# Shaping a nanobody against an EthD domain-containing protein

The nanobody covers a mostly helical surface of its target, a bacterial EthD domain-containing protein. Acidic side chains lie there beside a nonpolar stretch of leucine, valine, proline and tryptophan, with a lysine and an arginine nearby.

Target sequence: MSYAYLVIYEGRCENPDLFLDYYVSEHLPIVWTFPKIRRVEVHRNVESKNFFMMTRLTFATLEDLRAALESPQREKAKADMAKFPAFRGEVRRHTVEILDVVRKKL

Starting nanobody: QLQLVESGGGLVQAGGSLRLSCTASGSVYFMGWFRQGPGKEREFVAVIRWRSGSTYYVDSVKGRFTISRDNAKNTLYLQMNSLKSEDTAVYYCAAPNANLRRIPLYWGKGTRVTVSS

All structures and binding effects described here are computed, and none has been measured in a laboratory. Residues are numbered sequentially along each chain, without an antibody numbering scheme. Mutations are always in the binder, often in its CDR loops, and each variant is made from and compared with the best design so far.

## 1. R49H and I103W

What happens with R49H in CDR2 and I103W in CDR3?

Result: A large predicted loss. Binder R49 forms salt bridges with target E26 and D80 and a hydrogen bond to the E26 backbone, while binder I103 rests against target V24 and V42. The variant cannot be placed reliably. Histidine probably lacks the reach and charge of arginine, and tryptophan may be too bulky.

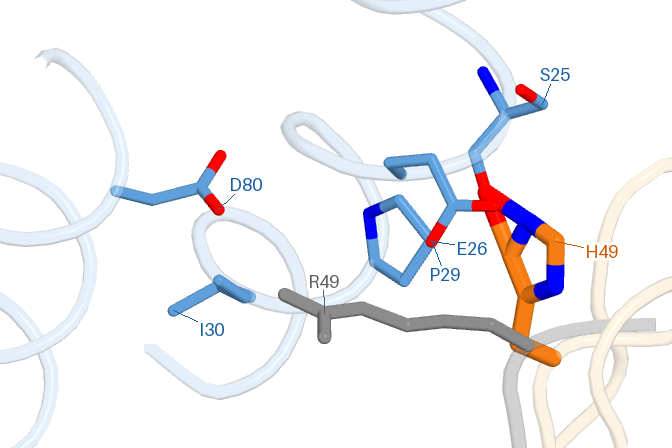
R49H near target E26, P29 and D80, with the old side chain gray, the new one orange and target residues blue. Only one of the repeated predictions is pictured each time, with dashes for its possible hydrogen bonds; the text goes by what most predictions agree on, which may be fewer bonds.

## 2. Y29R, R49H and L105I

How does R49H fare alongside Y29R in CDR1 and L105I in CDR3?

Result: Predicted affinity is lower. Originally, binder Y29 lies against target V24 and S25, and binder L105 against target W32. The new contacts are uncertain. Losing the charge at position 49 may again contribute, but no mutation is tested alone.

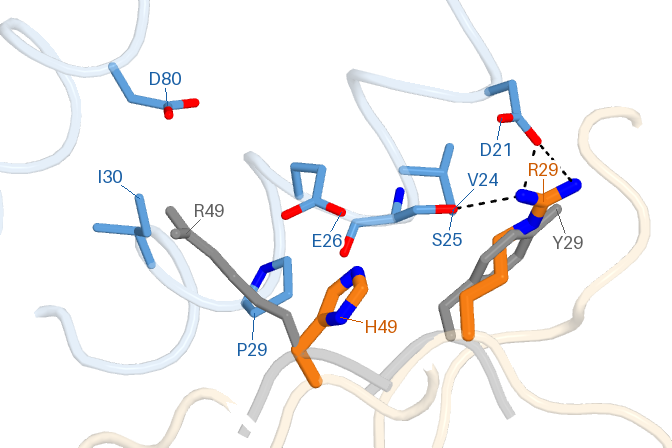
R49H and Y29R, shown with target V24, S25, E26 and D80.

## 3. V47A, S52L and L100Q

What follows from V47A and S52L in the CDR2 region, plus L100Q in CDR3?

Result: Predicted affinity falls sharply. Before mutation, binder V47 touches target P29, binder S52 hydrogen-bonds to target E26, and binder L100 grazes target L20 and D21. No dependable complex emerges. Alanine may cover the proline less well, and a leucine side chain cannot make serine's hydrogen bond.

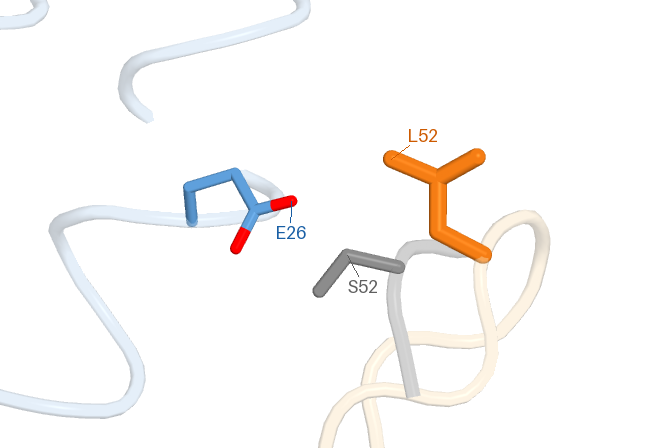
S52L beside target E26.

## 4. S54G

Does removing a CDR2 side chain through S54G matter?

Result: Predicted affinity is essentially unchanged, so the starting design stays. Neither serine nor glycine makes a lasting target contact, which probably explains the tolerance. Elsewhere, binder K62 and R102 approach the like charges of target K76 and R39, respectively.

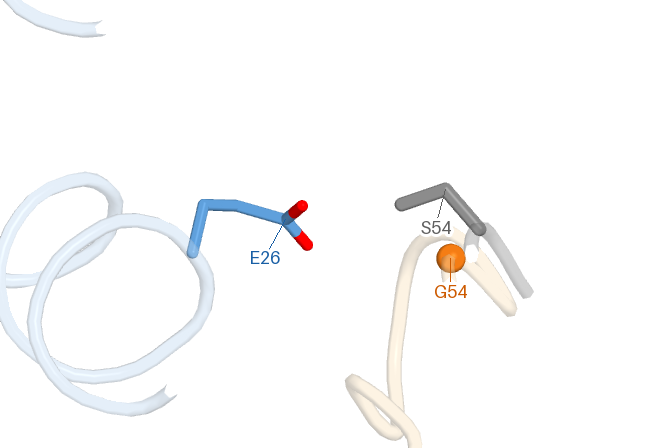
S54G, shown with target E26.

## 5. R49E and Y56Q

What comes of reversing a charge with R49E and adding Y56Q just after CDR2?

Result: A predicted loss. Binder R49 pairs with target E26 and D80, and binder Y56 leans on target T33 and K76. The variant's placement is unresolved, but glutamate would be expected to repel those acids. Losing the aromatic ring may also matter.

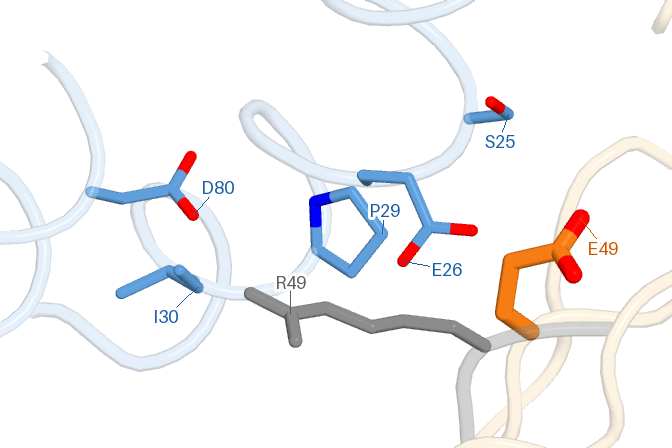
R49E with target E26, P29, I30 and D80.

## 6. Y29M and S54R

How does the design respond to Y29M with S54R?

Result: There is no clear predicted gain or loss. Binder M29 contacts target D21 in place of V24 and S25. Binder R54 gains a salt bridge to target E26 but sits near the positive target K83, and binder R49 loses its bridge to target D80. These changes may offset each other, and neither mutation is kept.

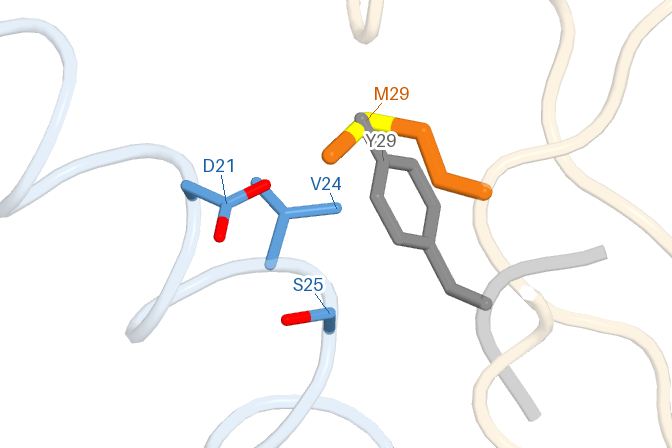
Y29M beside target D21, V24 and S25.

## 7. R49K and Y56S

What is the effect of pairing R49K with Y56S?

Result: Predicted affinity holds about level, and the variant is set aside. Binder K49 keeps the salt bridge to target E26, though not the backbone hydrogen bond or the bridge to target D80. Binder S56 only brushes target T33 and K76. This suggests that a positive charge near E26 matters more than the lost contacts.

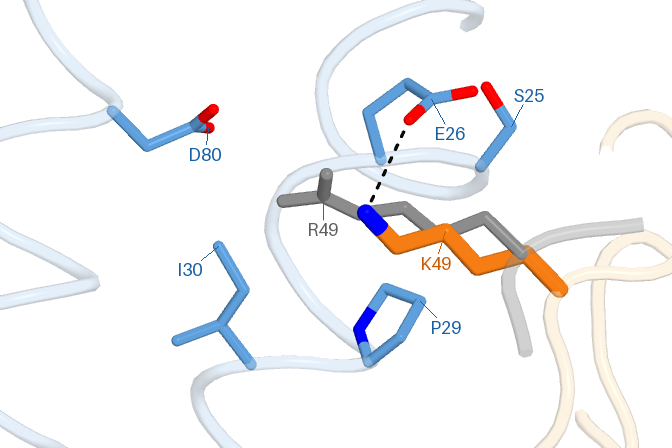
R49K near target E26, P29 and D80.

## 8. F30E

What does F30E in CDR1 do on its own?

Result: It brings a large predicted loss. Binder F30 sits against target L28, P29 and W32, a nonpolar patch. Although the variant has no trustworthy bound structure, the likely cost is replacing a well-fitted ring with a charge that prefers water.

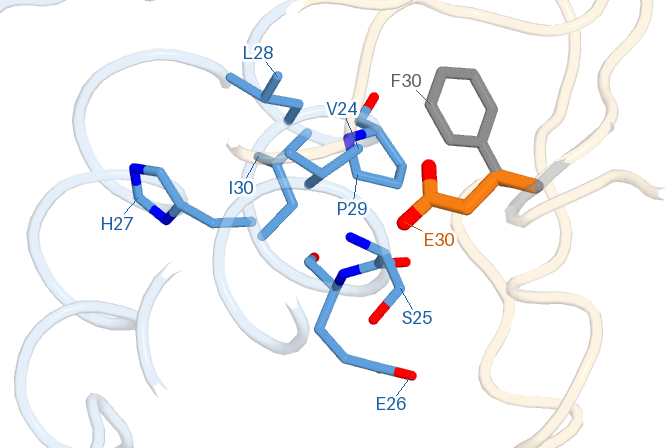
F30E laid onto the earlier design's pose, with target V24, L28 and P29.

## 9. S52D and L105V

Where do S52D and L105V leave the design?

Result: Predicted affinity is about the same, and neither is adopted. Binder D52 trades a hydrogen bond with target E26 for a like-charge encounter, while binder V105 still touches target W32. New contacts from binder F30 to target V24 and binder A94 to target W32 may compensate.

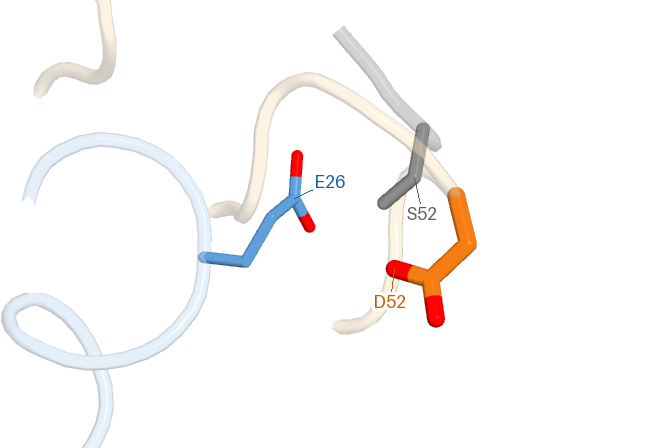
S52D next to target E26.

## 10. F30L and Y56W

What happens when F30L and Y56W replace two aromatic residues?

Result: Predicted affinity is much lower. The original rings meet target L28, P29 and W32, and target T33 and K76, respectively, but their replacements cannot be located with confidence. Taken with F30E, this hints that position 30 needs phenylalanine's shape, although the larger ring at 56 could also be responsible.

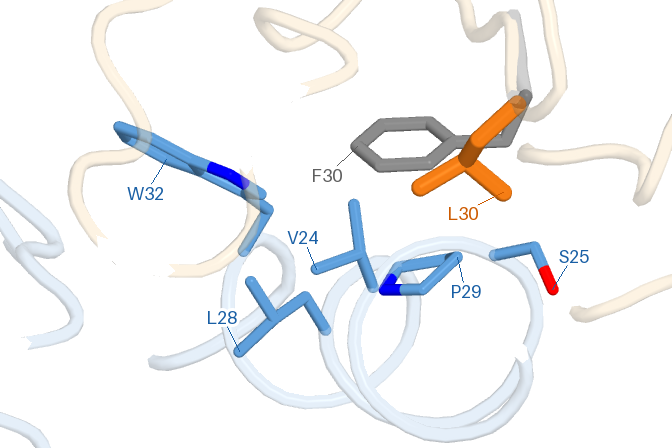
F30L laid onto the earlier design's pose, with target L28, P29 and W32.

## 11. P96V and L105E

How do the CDR3 mutations P96V and L105E fare together?

Result: A large predicted gain makes this the best design so far. Binder P96 has no stable target contact, whereas V96 reaches target W32. Binder E105 keeps leucine's contact with that tryptophan and adds a hydrogen bond to it. Fuller engagement of the ring plausibly helps, though neither mutation can be credited alone.

Elsewhere, binder V47 also meets target W32, and binder Y29 and R51 gain hydrogen bonds to target D21 and S25, respectively. The links from binder R49 to target D80 and binder S52 to target E26 disappear. Both mutations are carried forward.

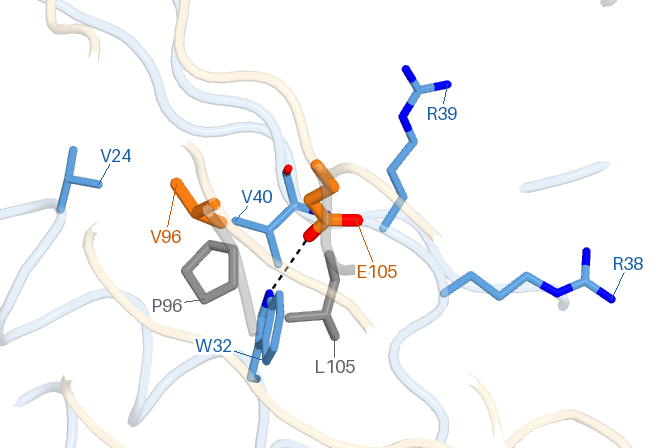
L105E and P96V with target V24, W32, R38, R39 and V40.

## 12. G32W, R51H and L100A

What follows from the framework mutation G32W, combined with R51H and L100A?

Result: The predicted loss is large. Binder G32 lies just within reach of target W32, binder R51 bonds with target D21 and S25, and binder L100 contacts target L20. The new arrangement is uncertain. Crowding at binder position 32, a lost salt bridge at 51 and reduced nonpolar contact at 100 are all possible causes.

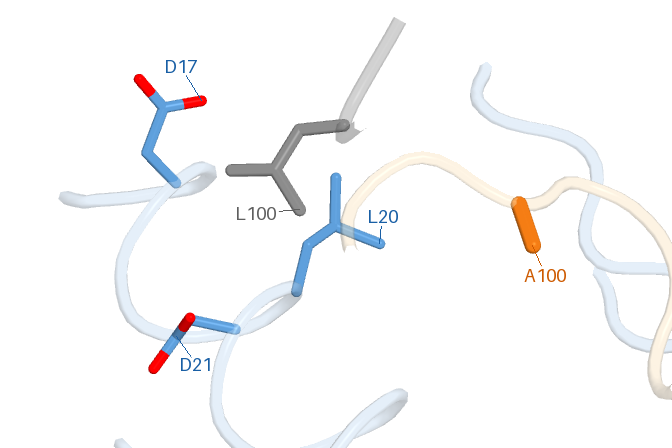
L100A laid onto the earlier design's pose, with target D17, L20 and D21.

## 13. V96W and R101Y

What if V96W and R101Y put aromatic rings into CDR3?

Result: Predicted affinity drops steeply. Binder V96 already touches target W32, so a much larger residue may not fit. Binder R101 only skims target R44, but its replacement could affect the loop. With no reliable model of the complex, the cause stays open.

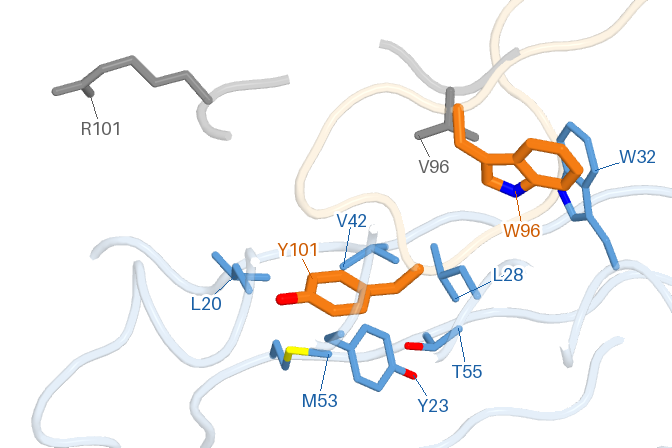
R101Y and V96W laid onto the earlier design's pose, with target L20, L28, W32 and V42.

## 14. R51S

Does shortening a CDR2 side chain with R51S change anything?

Result: Predicted affinity hardly moves, and arginine stays. Binder S51 gives up the salt bridge to target D21 and the hydrogen bond to target S25, leaving a faint contact with target E26. Those bonds may add little because water can satisfy the same groups.

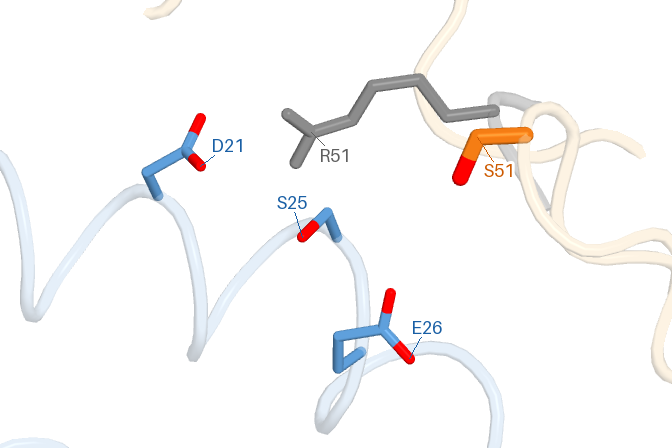
R51S near target D21, S25 and E26.

## 15. R49K

How does R49K fare by itself?

Result: Predicted affinity is higher, and this becomes the best design so far. Like arginine, binder K49 touches target E26 and P29 and forms a salt bridge with E26. It loses the backbone hydrogen bond, and binder R51 loses its bond to target S25. The contacts do not explain the improvement.

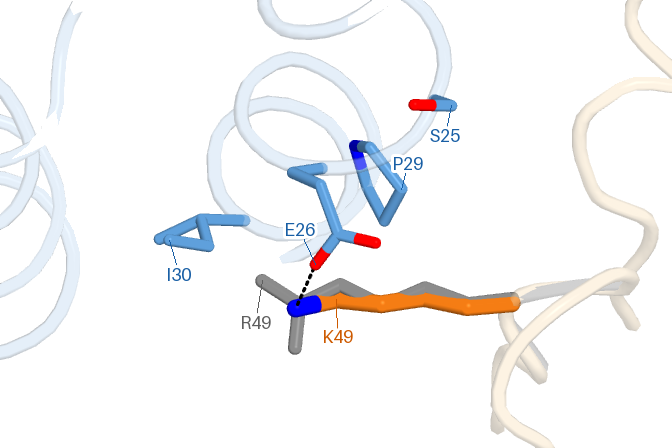
R49K with target S25, E26, P29 and I30.

## 16. K49R, S54G and P104S

What happens when K49R restores arginine, together with S54G and the CDR3 mutation P104S?

Result: A predicted gain, and all three are carried forward. Binder R49 recovers its hydrogen bond to the backbone of target E26, while binder R51 and S52 bond to target S25 and E26, respectively. Positions 54 and 104 have no persistent target contact before or after, so any contribution from them probably comes through loop shape or flexibility.

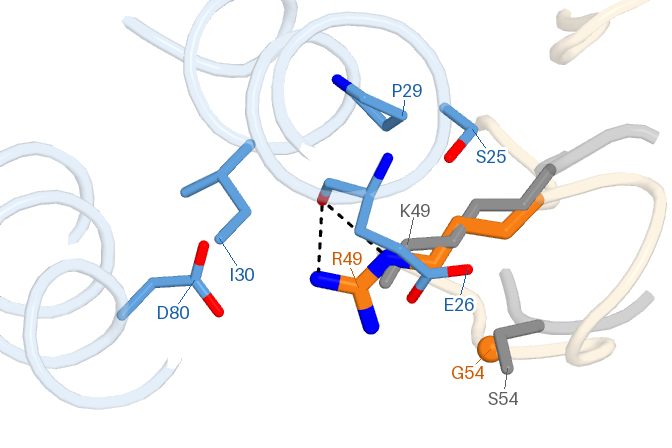
K49R and S54G near target S25, E26 and P29.

## 17. R49K

What does R49K do with binder G54 and S104 in place?

Result: No appreciable change is predicted, so arginine remains. Lysine again keeps the salt bridge to target E26 without the backbone hydrogen bond. Its earlier advantage seems to depend on context, and the predicted gain in variant 16 probably owes more to S54G, P104S or both than to arginine.

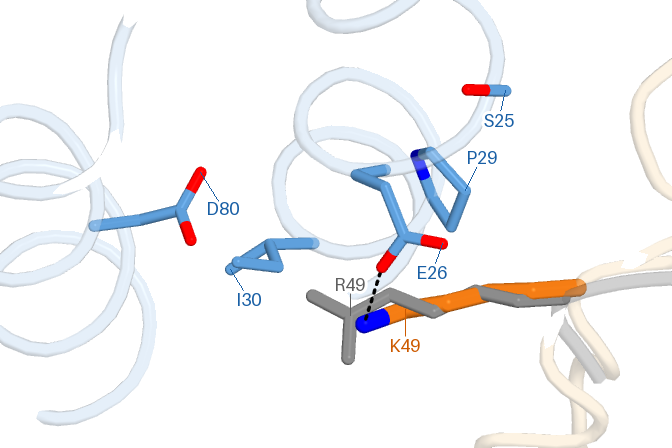
R49K beside target E26, P29, I30 and D80.

## 18. R49K, N97S and N99S

How does R49K combine with N97S and N99S in CDR3?

Result: Predicted affinity stays much the same, and the mutations are not kept. Binder K49 preserves the charge pairing with target E26. Positions 97 and 99 make no consistent target contact as either asparagine or serine, which may be why they tolerate the exchange.

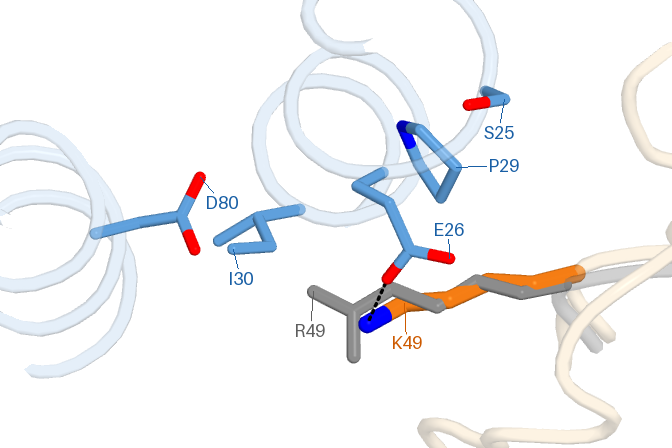
R49K, shown with target S25, E26, P29 and D80.

## The best design and what the target wants

Variant 16 is the overall best, with a large predicted gain over the start and a confidently modelled interface. It differs from the starting nanobody by S54G, P96V, P104S and L105E.

Final sequence: QLQLVESGGGLVQAGGSLRLSCTASGSVYFMGWFRQGPGKEREFVAVIRWRSGGTYYVDSVKGRFTISRDNAKNTLYLQMNSLKSEDTAVYYCAAVNANLRRISEYWGKGTRVTVSS

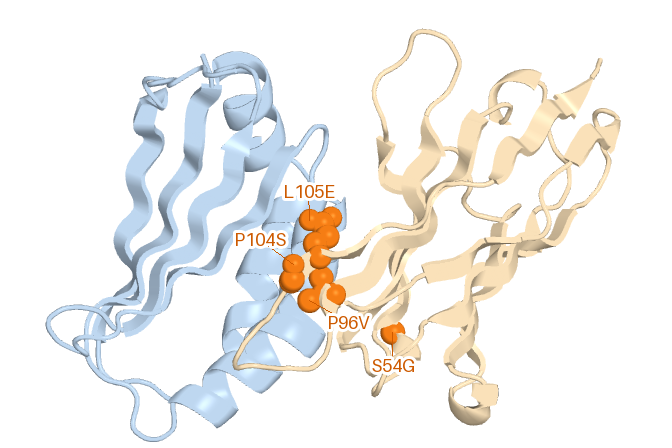
The whole final complex, with the target pale blue, the binder pale orange and side chains that differ from the start as orange spheres.

The predictions favor nonpolar cover for target V24, L28, P29 and W32. Binder F30 spans this patch, and binder F34, V47, A94 and E105 also adjoin the tryptophan. Valine at 96 and glutamate at 105 are favored as a pair, although the valine contact and glutamate hydrogen bond of variant 11 are not evident in the final model. On either side, binder L100 and I103 cover target L20, and binder F44 and Y56 meet target T33.

For the acidic part of the surface, the predictions favor a long, positive side chain at binder position 49, with either arginine or lysine pairing with target E26. Binder Y29, R51 and S52 add polar contacts but appear more replaceable.

The clearest thing to avoid is an acid in place of binder F30. Predicted losses also accompany leucine at 30, histidine or glutamate at 49, alanine at 47 or 100, and tryptophan at binder positions 32, 56, 96 or 103. These warnings are less certain, because each comes from variants carrying other mutations too.